Interviewer: The target is a bacterial SnoaL-like domain-containing protein: MALTEQKFKTWLSAYGRAWEARDGTAFAKLFADNALYYWTPFAEPKKGPAEIAAAFLAASNGQREIDFGARVLYVQAQLGAAHWSCAFTRARTGRRVHLDGVLVVQFDDGGKALSLREWWHTDER

The starting binder is an antibody Fv: VH: QVQLVESGGGVVQPGRSLRLSCAASGFTLSKYNMHWVRQTTGKGLEWVAIIYYDDGKKYYADSVKGRLTISRDNSKNTLYLQMNSLRVEDTALYYCARNAEYDDDDGLALDIWGQGTMVTVSS VL: DIQMTQSPSTLSASVGDRVTITCRASQSVEEWLAWYQQKPGKAPNLLIYKASNLQSGVPSRFSGSGSGTEFTLTISSLQPDDFATYYCQQERDFLTFGQGTRVEIK

Co-folded model of the target and the binder:
């Protein structure tokens, strides 16, 4: 089944809700069993839903008042690209962190992410 | 000399309320993140609440959320803990504590502590 | 929640001994870990913050090391003033304290 803009928006919404709730179980459900998640271009990818959820929980510990947003940039075949932002308070510092980035997802036929790549910048004030 | 002095502890029945005070001297309380921490022989040290210096935002341990409220009065250089719907498991020695200063990126170590004020919740 | 586990729970030592206390976190806390000393009837006293930074006024025989999930407090030559209980505390996701390590006279 080809990806549609609406299906990609639905997936992005689920991604954002999982992050906002810091819900590793919901986050894991977004990924195929053999998914590769490239957190940054510089590190080895996280492999499979269990490892992805563990990395997500480790990264999101200490985040509060998380506010995710995304806008679809491109959908073709099984590939979607989006501009996304996330704001949260870092418990350690009490400071507001703003992330702004682009993600590219390749999906399987069941609507699970097979490959997710991110590029983002951080502003903390 | 930098000092924190807690007061307002006592013996109360379950379901009652109590207000703890923490008077700061030798420093301006509103320039620091401030905390409440409690201690029992059974559970050891347990963080209770923080109030951030810059925007006054507040966060609480899950065990006290909705029942305990941290606040400050900058004109009196005083930190407070309002304790409502008290339970037996809230029985502890309550400390106020000041967040340490860091050179670069801030952390949550506590460099100045008061002597503590005892709260006993029993029927 | 990040759990902090100290070992040993109790340690018997003599003046002059090298003492080592270990703290483990259930998740990585990076370098964000503090150590405290507490004597009976007194509040905790900060020794080490951010894993290895010695708090002002703390004797140089105290040192901290580690990162991620495993951390160590070392007292290079135990003094009479050092018989106390020691706590670690993670600084990354608010604050969680270890259960304490009591250092006693042998």
């Amino acid at each position: 089944m080809a990806l549609t803009e609406q299906k990609f928006k639905t997936w992005l919404s689920a991604y954002g809700r999982a992050w906002e709730a810091r819900d590793g179980t919901a986050f894991a459900k977004l990924f195929a069993d053999n998914a590769l998640y490239y957190w940054t271009p510089f590190a080895e990818p996280k492999k499979g839903p269990a490892e992805i959820a563990a990395a997500f929980l480790a990264a999101s510990n200490g985040q509060r008042e998380i506010d995710f947003g995304a806008r679809v940039l491109y959908v073709q075949a099984q590939l979607g690209a989006a501009h996304w932002s996330c704001a949260f308070t870092r418990a350690r510092t009490g400071r507001r962190v703003h992330l702004d980035g682009v993600l590219v997802v390749q999906f399987d036929d069941g609507g699970k992410a097979l490959s997710l790549r991110e590029w983002w910048h951080t502003d903390e004030r | 000399q930098v000092q924190l002095v807690e007061s307002g502890g006592g013996v109360v029945q379950p379901g009652r309320s109590l207000r703890l005070s923490c008077a700061a001297s030798g420093f301006t309380l509103s320039k620091y993140n401030m905390h409440w921490v409690r201690q029992t022989t059974g559970k050891g040290l347990e963080w209770v609440a923080i109030i951030y210096y810059d925007d006054g935002k507040k966060y609480y341990a899950d065990s006290v959320k909705g029942r305990l409220t941290i606040s400050r009065d900058n004109s009196k250089n005083t930190l407070y803990l309002q304790m409502n719907s008290l339970r037996v498991e809230d029985t502890a020695l309550y400390y106020c504590a000041r967040n340490a200063e860091y050179d670069d990126d801030d952390g949550l170590a506590l460099d100045i502590w008061g002597q503590g004020t005892m709260v006993t919740v029993s029927s | 929640d990040i759990q902090m586990t100290q070992s040993p729970s109790t340690l018997s030592a003599s003046v002059g001994d090298r003492v080592t206390i270990t703290c483990r976190a259930s998740q990585s806390v990076e370098e964000w870990l503090a150590w405290y000393q507490q004597k009976p009837g007194k509040a905790p006293n900060l020794l080490i913050y951010k894993a290895s930074n010695l708090q002002s006024g703390v004797p140089s025989r105290f040192s901290g090391s580690g990162s991620g999930t495993e951390f160590t407090l070392t007292i290079s030559s135990l003094q009479p003033d050092d018989f106390a209980t020691y706590y670690c505390q993670q600084e990354r996701d608010f604050l969680t304290f270890g259960q304490g390590t009591r250092v006693e006279i042998k």

How does it sit on the target?

Designer: Every structure and outcome here is predicted rather than measured. Numbering runs sequentially along each chain; H: and L: mark the heavy and light chains, and unprefixed residues are the target's.

The antibody spans two loops. On one, R92 forms a salt bridge with H:D105 and lies against H:L108 and L:W32, while H:D106 pairs with R95 and H:Y52 hydrogen-bonds to the A91 backbone. On the other, L:Q27 and L:R92 hydrogen-bond to N61, L:D93 pairs with R64, and H:Y59 reaches E65. L:F94 touches both loops.

Interviewer: The opening round tries H:D54E, in CDR-H2. What happens?

Designer: It ranks better and becomes the incumbent. Aspartate has no consistent target contact, whereas glutamate just reaches R95. The extra methylene probably brings the negative charge nearer that arginine.

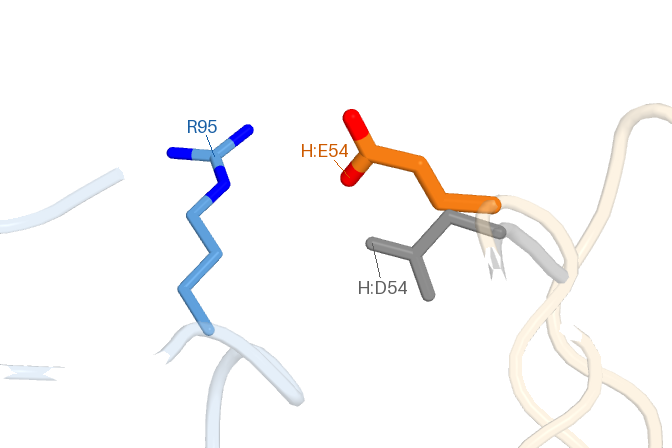
H:D54E beside R95, with the old side chain gray, the new one orange and the target blue. The close-ups each come from a single predicted structure, whose polar contacts are dashed; the text goes by what most predictions agree on, which may be fewer bonds.

Interviewer: What about H:Y52V, in the same loop?

Designer: That ranks far worse. Tyrosine bonds to the A91 backbone and rests against T93 and G94; with valine, the complex cannot be placed reliably. A short, branched side chain presumably replaces neither the ring nor its hydroxyl.

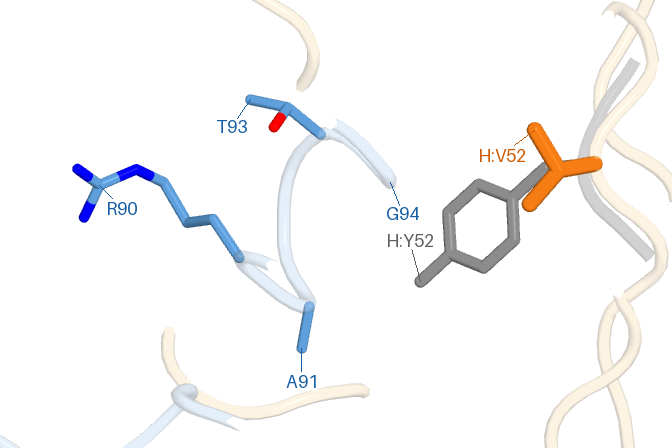
H:Y52V laid onto the earlier design's pose, near R90, A91, T93 and G94.

Interviewer: And H:D105W, in CDR-H3?

Designer: It scores far below the incumbent. The aspartate that pairs with R92 is gone, and no trustworthy pose emerges. Lost charge, added bulk or both could be responsible.

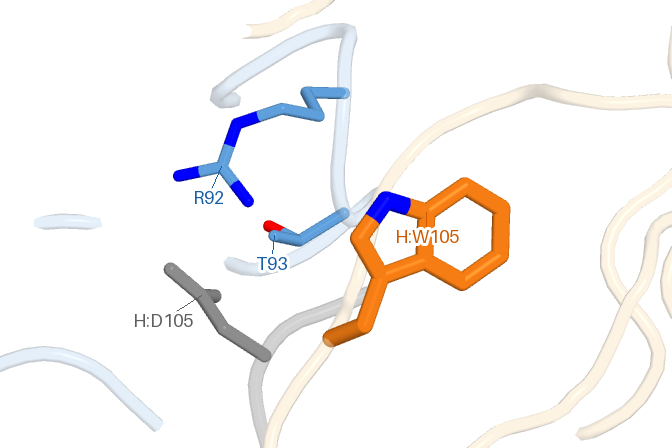
H:D105W superimposed on the earlier design's pose, with R92 and T93.

Interviewer: How do H:D105P and H:L108M fare together in that loop?

Designer: The pair is predicted to bind far worse. Methionine lies against R92 as leucine does, but proline gives up the salt bridge and finds no lasting contact. That points toward H:D105P, which might also constrain the loop, though neither substitution is tested alone.

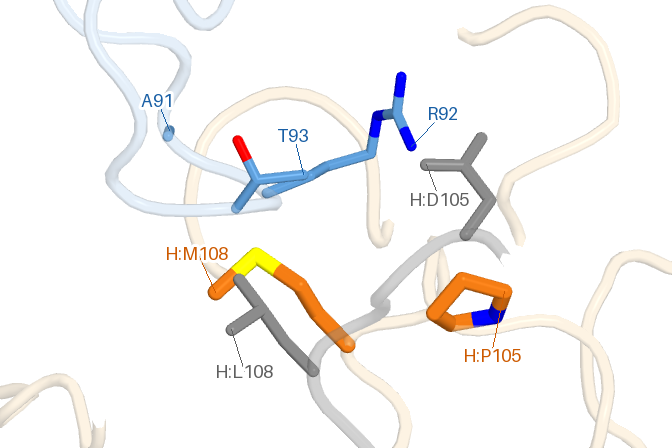
H:D105P and H:L108M near A91, R92 and T93.

Interviewer: What does L:R92V do in CDR-L3?

Designer: It ranks better, so it joins H:D54E in the incumbent. The binder's arginine hydrogen-bonds to N61 and the backbone of A58, a helix residue. Valine gives up those bonds but still rests against N61 and now meets the target's R92, while H:Y52 gains packing against A91. Removing a positive charge near an arginine-rich surface may outweigh the lost bonds.

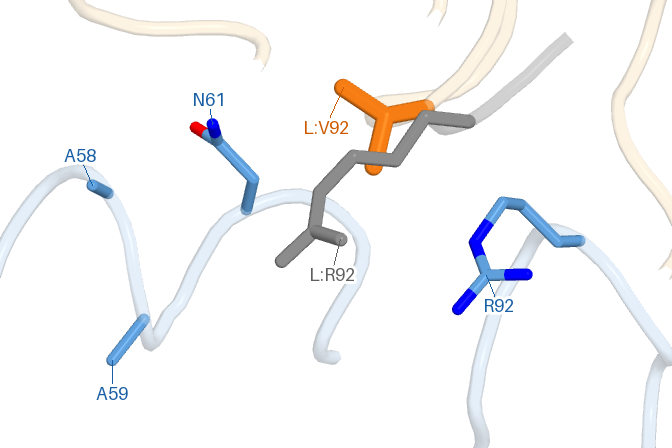
L:R92V with target residues A58, A59, N61 and R92.

Interviewer: Back in CDR-H2, what comes of H:Y59G?

Designer: It scores below the incumbent. Tyrosine lies across R64 and the strand residue T89 and hydrogen-bonds to E65; glycine keeps none of this. H:K57 switches its bond from T89 to the G94 backbone, and L:D93 loses its N61 packing and G62 hydrogen bond. The ring may therefore steady other contacts too.

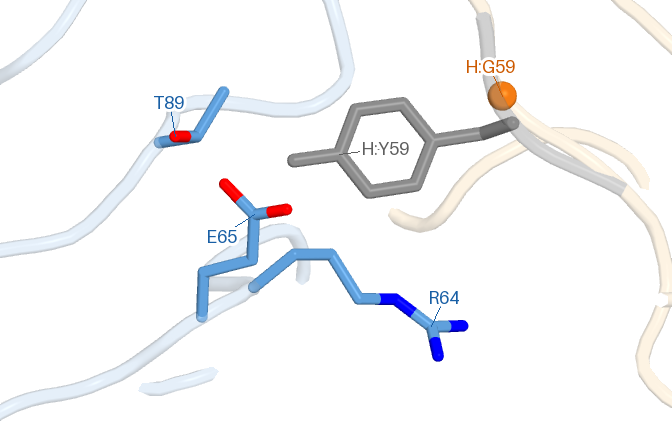
H:Y59G beside R64, E65 and T89.

Interviewer: The next round combines H:Y52H with L:D93E, in CDR-L3. How does it rank?

Designer: Far worse, and without a dependable pose. In the incumbent, H:Y52 fits against A91, T93 and G94, while L:D93 forms salt bridges with R22 and R64 and bonds to the G62 backbone. Histidine has less reach than tyrosine, and glutamate may overshoot, but the blame cannot be divided.

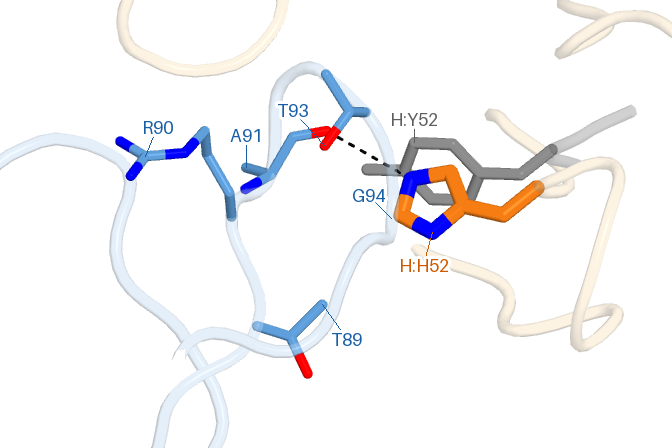
H:Y52H with T89, R90, A91, T93 and G94.

Interviewer: What about H:N33Y, in CDR-H1?

Designer: It is predicted to bind worse. Asparagine only grazes R92, whereas tyrosine lies against T93 and bonds to its backbone. Elsewhere, H:Y59 gains packing against E65 and L:D93 loses it against N61. These contacts do not explain the decline, and they show that a new hydrogen bond need not improve a design.

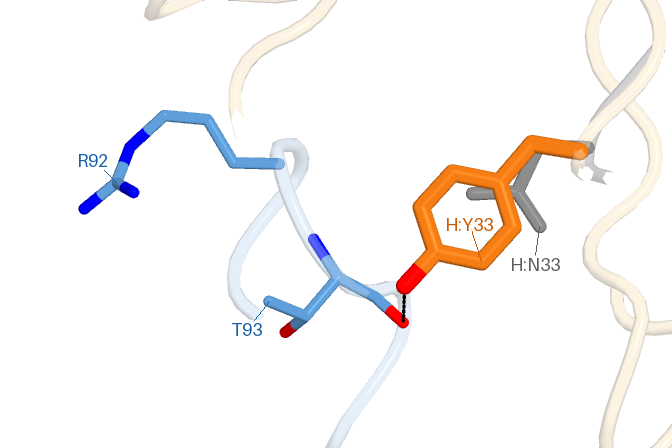
H:N33Y near R92 and T93.

Interviewer: And H:K57Y, in CDR-H2?

Designer: That substitution ranks worse. Lysine's hydrogen bond to T89 gives way to one from tyrosine to E65, and H:Y59 also loses touch with T89. Perhaps the new ring disturbs its neighbour's fit along the strand.

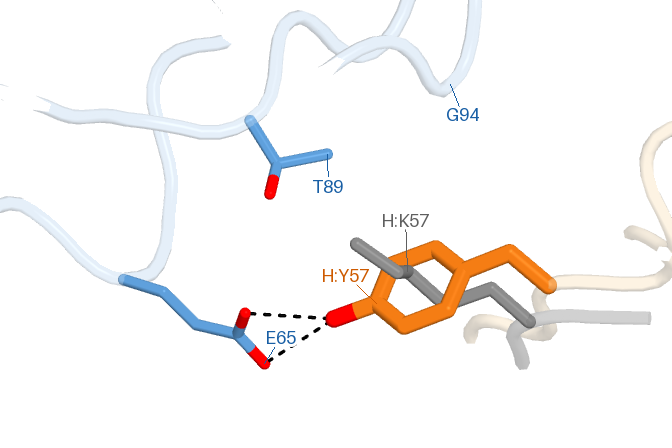
H:K57Y with E65, T89 and G94.

Interviewer: How does H:E54P do alongside H:D105S?

Designer: Together they score below the incumbent, in which H:E54 now forms a salt bridge with R95 and H:D105 retains its own with R92. Proline makes no stable contact, serine merely brushes R92, and L:V92 loses its packing there too. Removing both acids plausibly explains the result, though their separate costs are unknown.

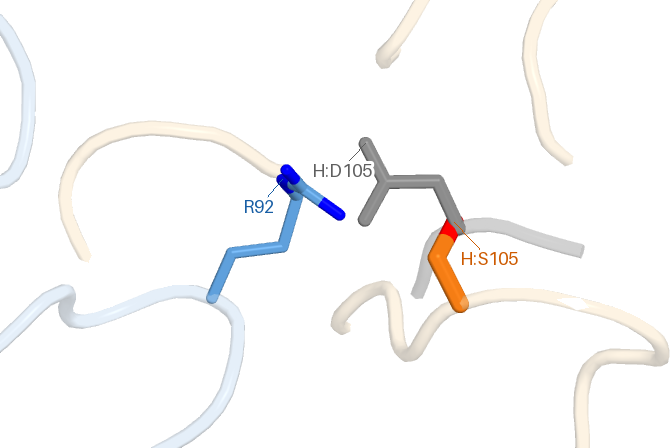
H:D105S beside R92.

Interviewer: What happens with H:Y52F?

Designer: It ranks worse. Phenylalanine still covers T93 and G94, but both the hydrogen bond and the packing at A91 disappear. H:K57 and H:Y59 also let go of T89, and H:Y59 of R64, although L:I2 gains contact with N61. Since only the hydroxyl is removed, its bond seems to help position CDR-H2.

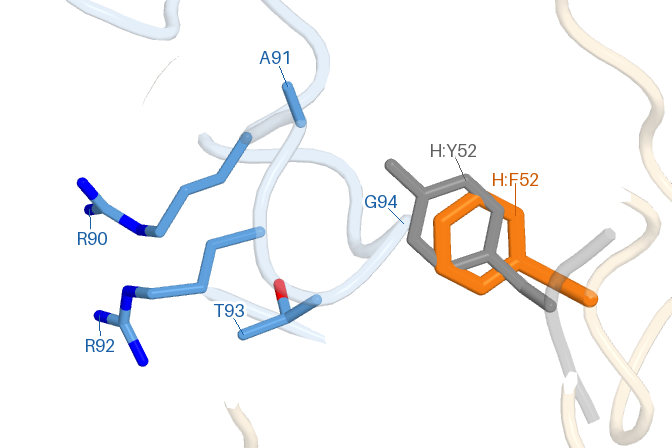
H:Y52F against the target stretch from R90 to G94.

Interviewer: And L:E91D, in CDR-L3?

Designer: This one is predicted to bind worse. Either acid only skims R92, but other contacts shift. H:Y52 loses its A91 packing, H:K57 its bond to T89, and H:D106 its backbone bond to R92 while gaining contact with T93. The cost of the shorter side chain appears indirect.

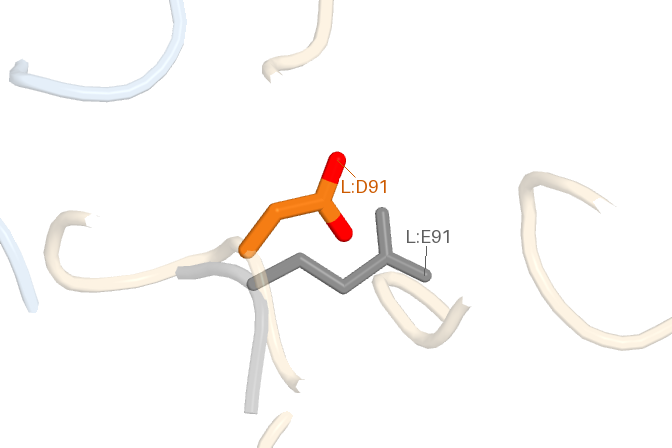
L:E91D, with no target residue close enough to be drawn.

Interviewer: What about H:D55N in CDR-H2 with H:E101Q in CDR-H3?

Designer: The pair scores above the incumbent, and both are carried forward. H:D55 hardly meets G94, whereas asparagine hydrogen-bonds to its backbone; an amide can donate a hydrogen bond that a charged carboxylate cannot. Neither H:E101 nor its replacement keeps a target contact. The new bond is a plausible cause, but both substitutions remove a negative charge, and neither can take sole credit.

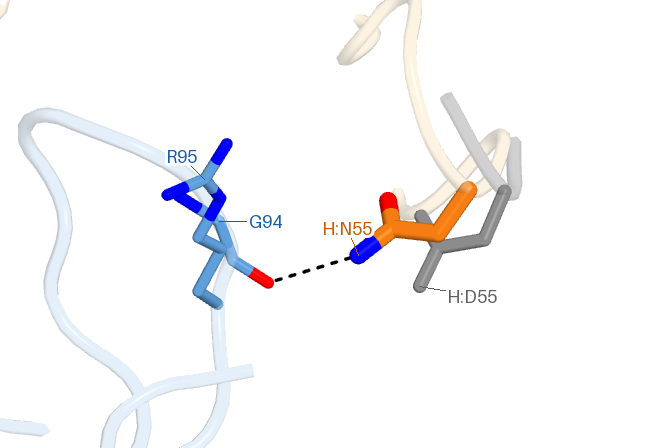
H:D55N near G94 and R95.

Interviewer: How does H:Y52F fare on this new incumbent?

Designer: Here it ranks far worse. Again the ring stays against T93 and G94 but loses its hold on A91. H:L108 also loses its A91 packing and H:Y59 its R64 packing. Fresh packing of H:Y59 against E65, and of L:I2 and L:Q27 against N61, apparently cannot compensate. The hydroxyl is favored in both backgrounds.

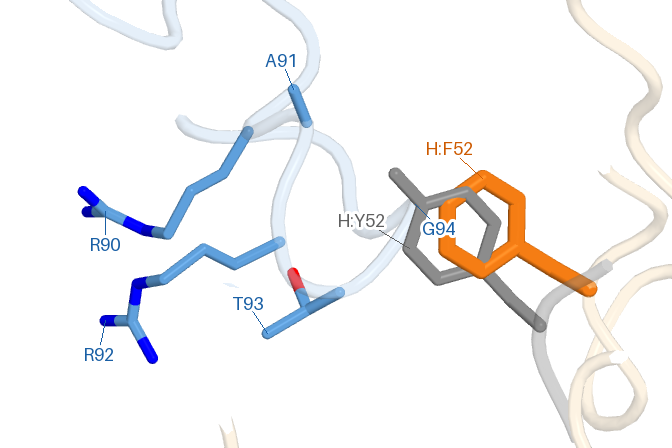
H:Y52F with R90, A91, R92, T93 and G94.

Interviewer: Which design is best overall?

Designer: The one carrying H:D54E, H:D55N, H:E101Q and L:R92V. It ranks far better than the start, and its interface is confidently predicted.

Its sequence is: VH: QVQLVESGGGVVQPGRSLRLSCAASGFTLSKYNMHWVRQTTGKGLEWVAIIYYENGKKYYADSVKGRLTISRDNSKNTLYLQMNSLRVEDTALYYCARNAQYDDDDGLALDIWGQGTMVTVSS VL: DIQMTQSPSTLSASVGDRVTITCRASQSVEEWLAWYQQKPGKAPNLLIYKASNLQSGVPSRFSGSGSGTEFTLTISSLQPDDFATYYCQQEVDFLTFGQGTRVEIK

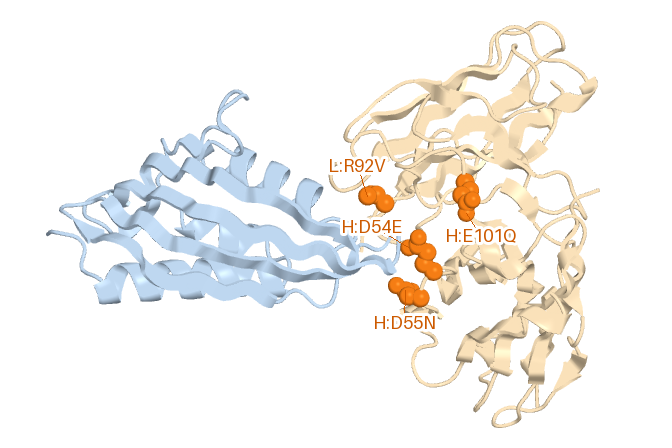
The whole final complex, with the target pale blue, the binder pale orange and side chains that differ from the start as orange spheres.

Interviewer: So what does this target want from a binder?

Designer: The predictions favor acids facing its arginines: H:D105 at R92 and the longer H:E54 at R95. L:D93 plays that part at R22 and R64, though it is never changed alone. They also favor tyrosines, with H:Y52 offering its hydroxyl to the A91 backbone and H:Y59 spanning R64, E65 and T89. Beside N61, the small, neutral L:V92 is preferred to arginine. The amides H:N55 and H:Q101 are favored as a pair, so more negative charge is not always better. H:L108, L:W32 and L:F94 supply packing around R64, A91 and R92, but their individual importance is untested.

The predictions argue against replacing H:Y52, even with phenylalanine, stripping the side chain from H:Y59 or giving up the acid at H:D105. They also disfavor shortening L:E91 and putting tyrosine at H:N33 or H:K57, despite the new hydrogen bonds those tyrosines offer.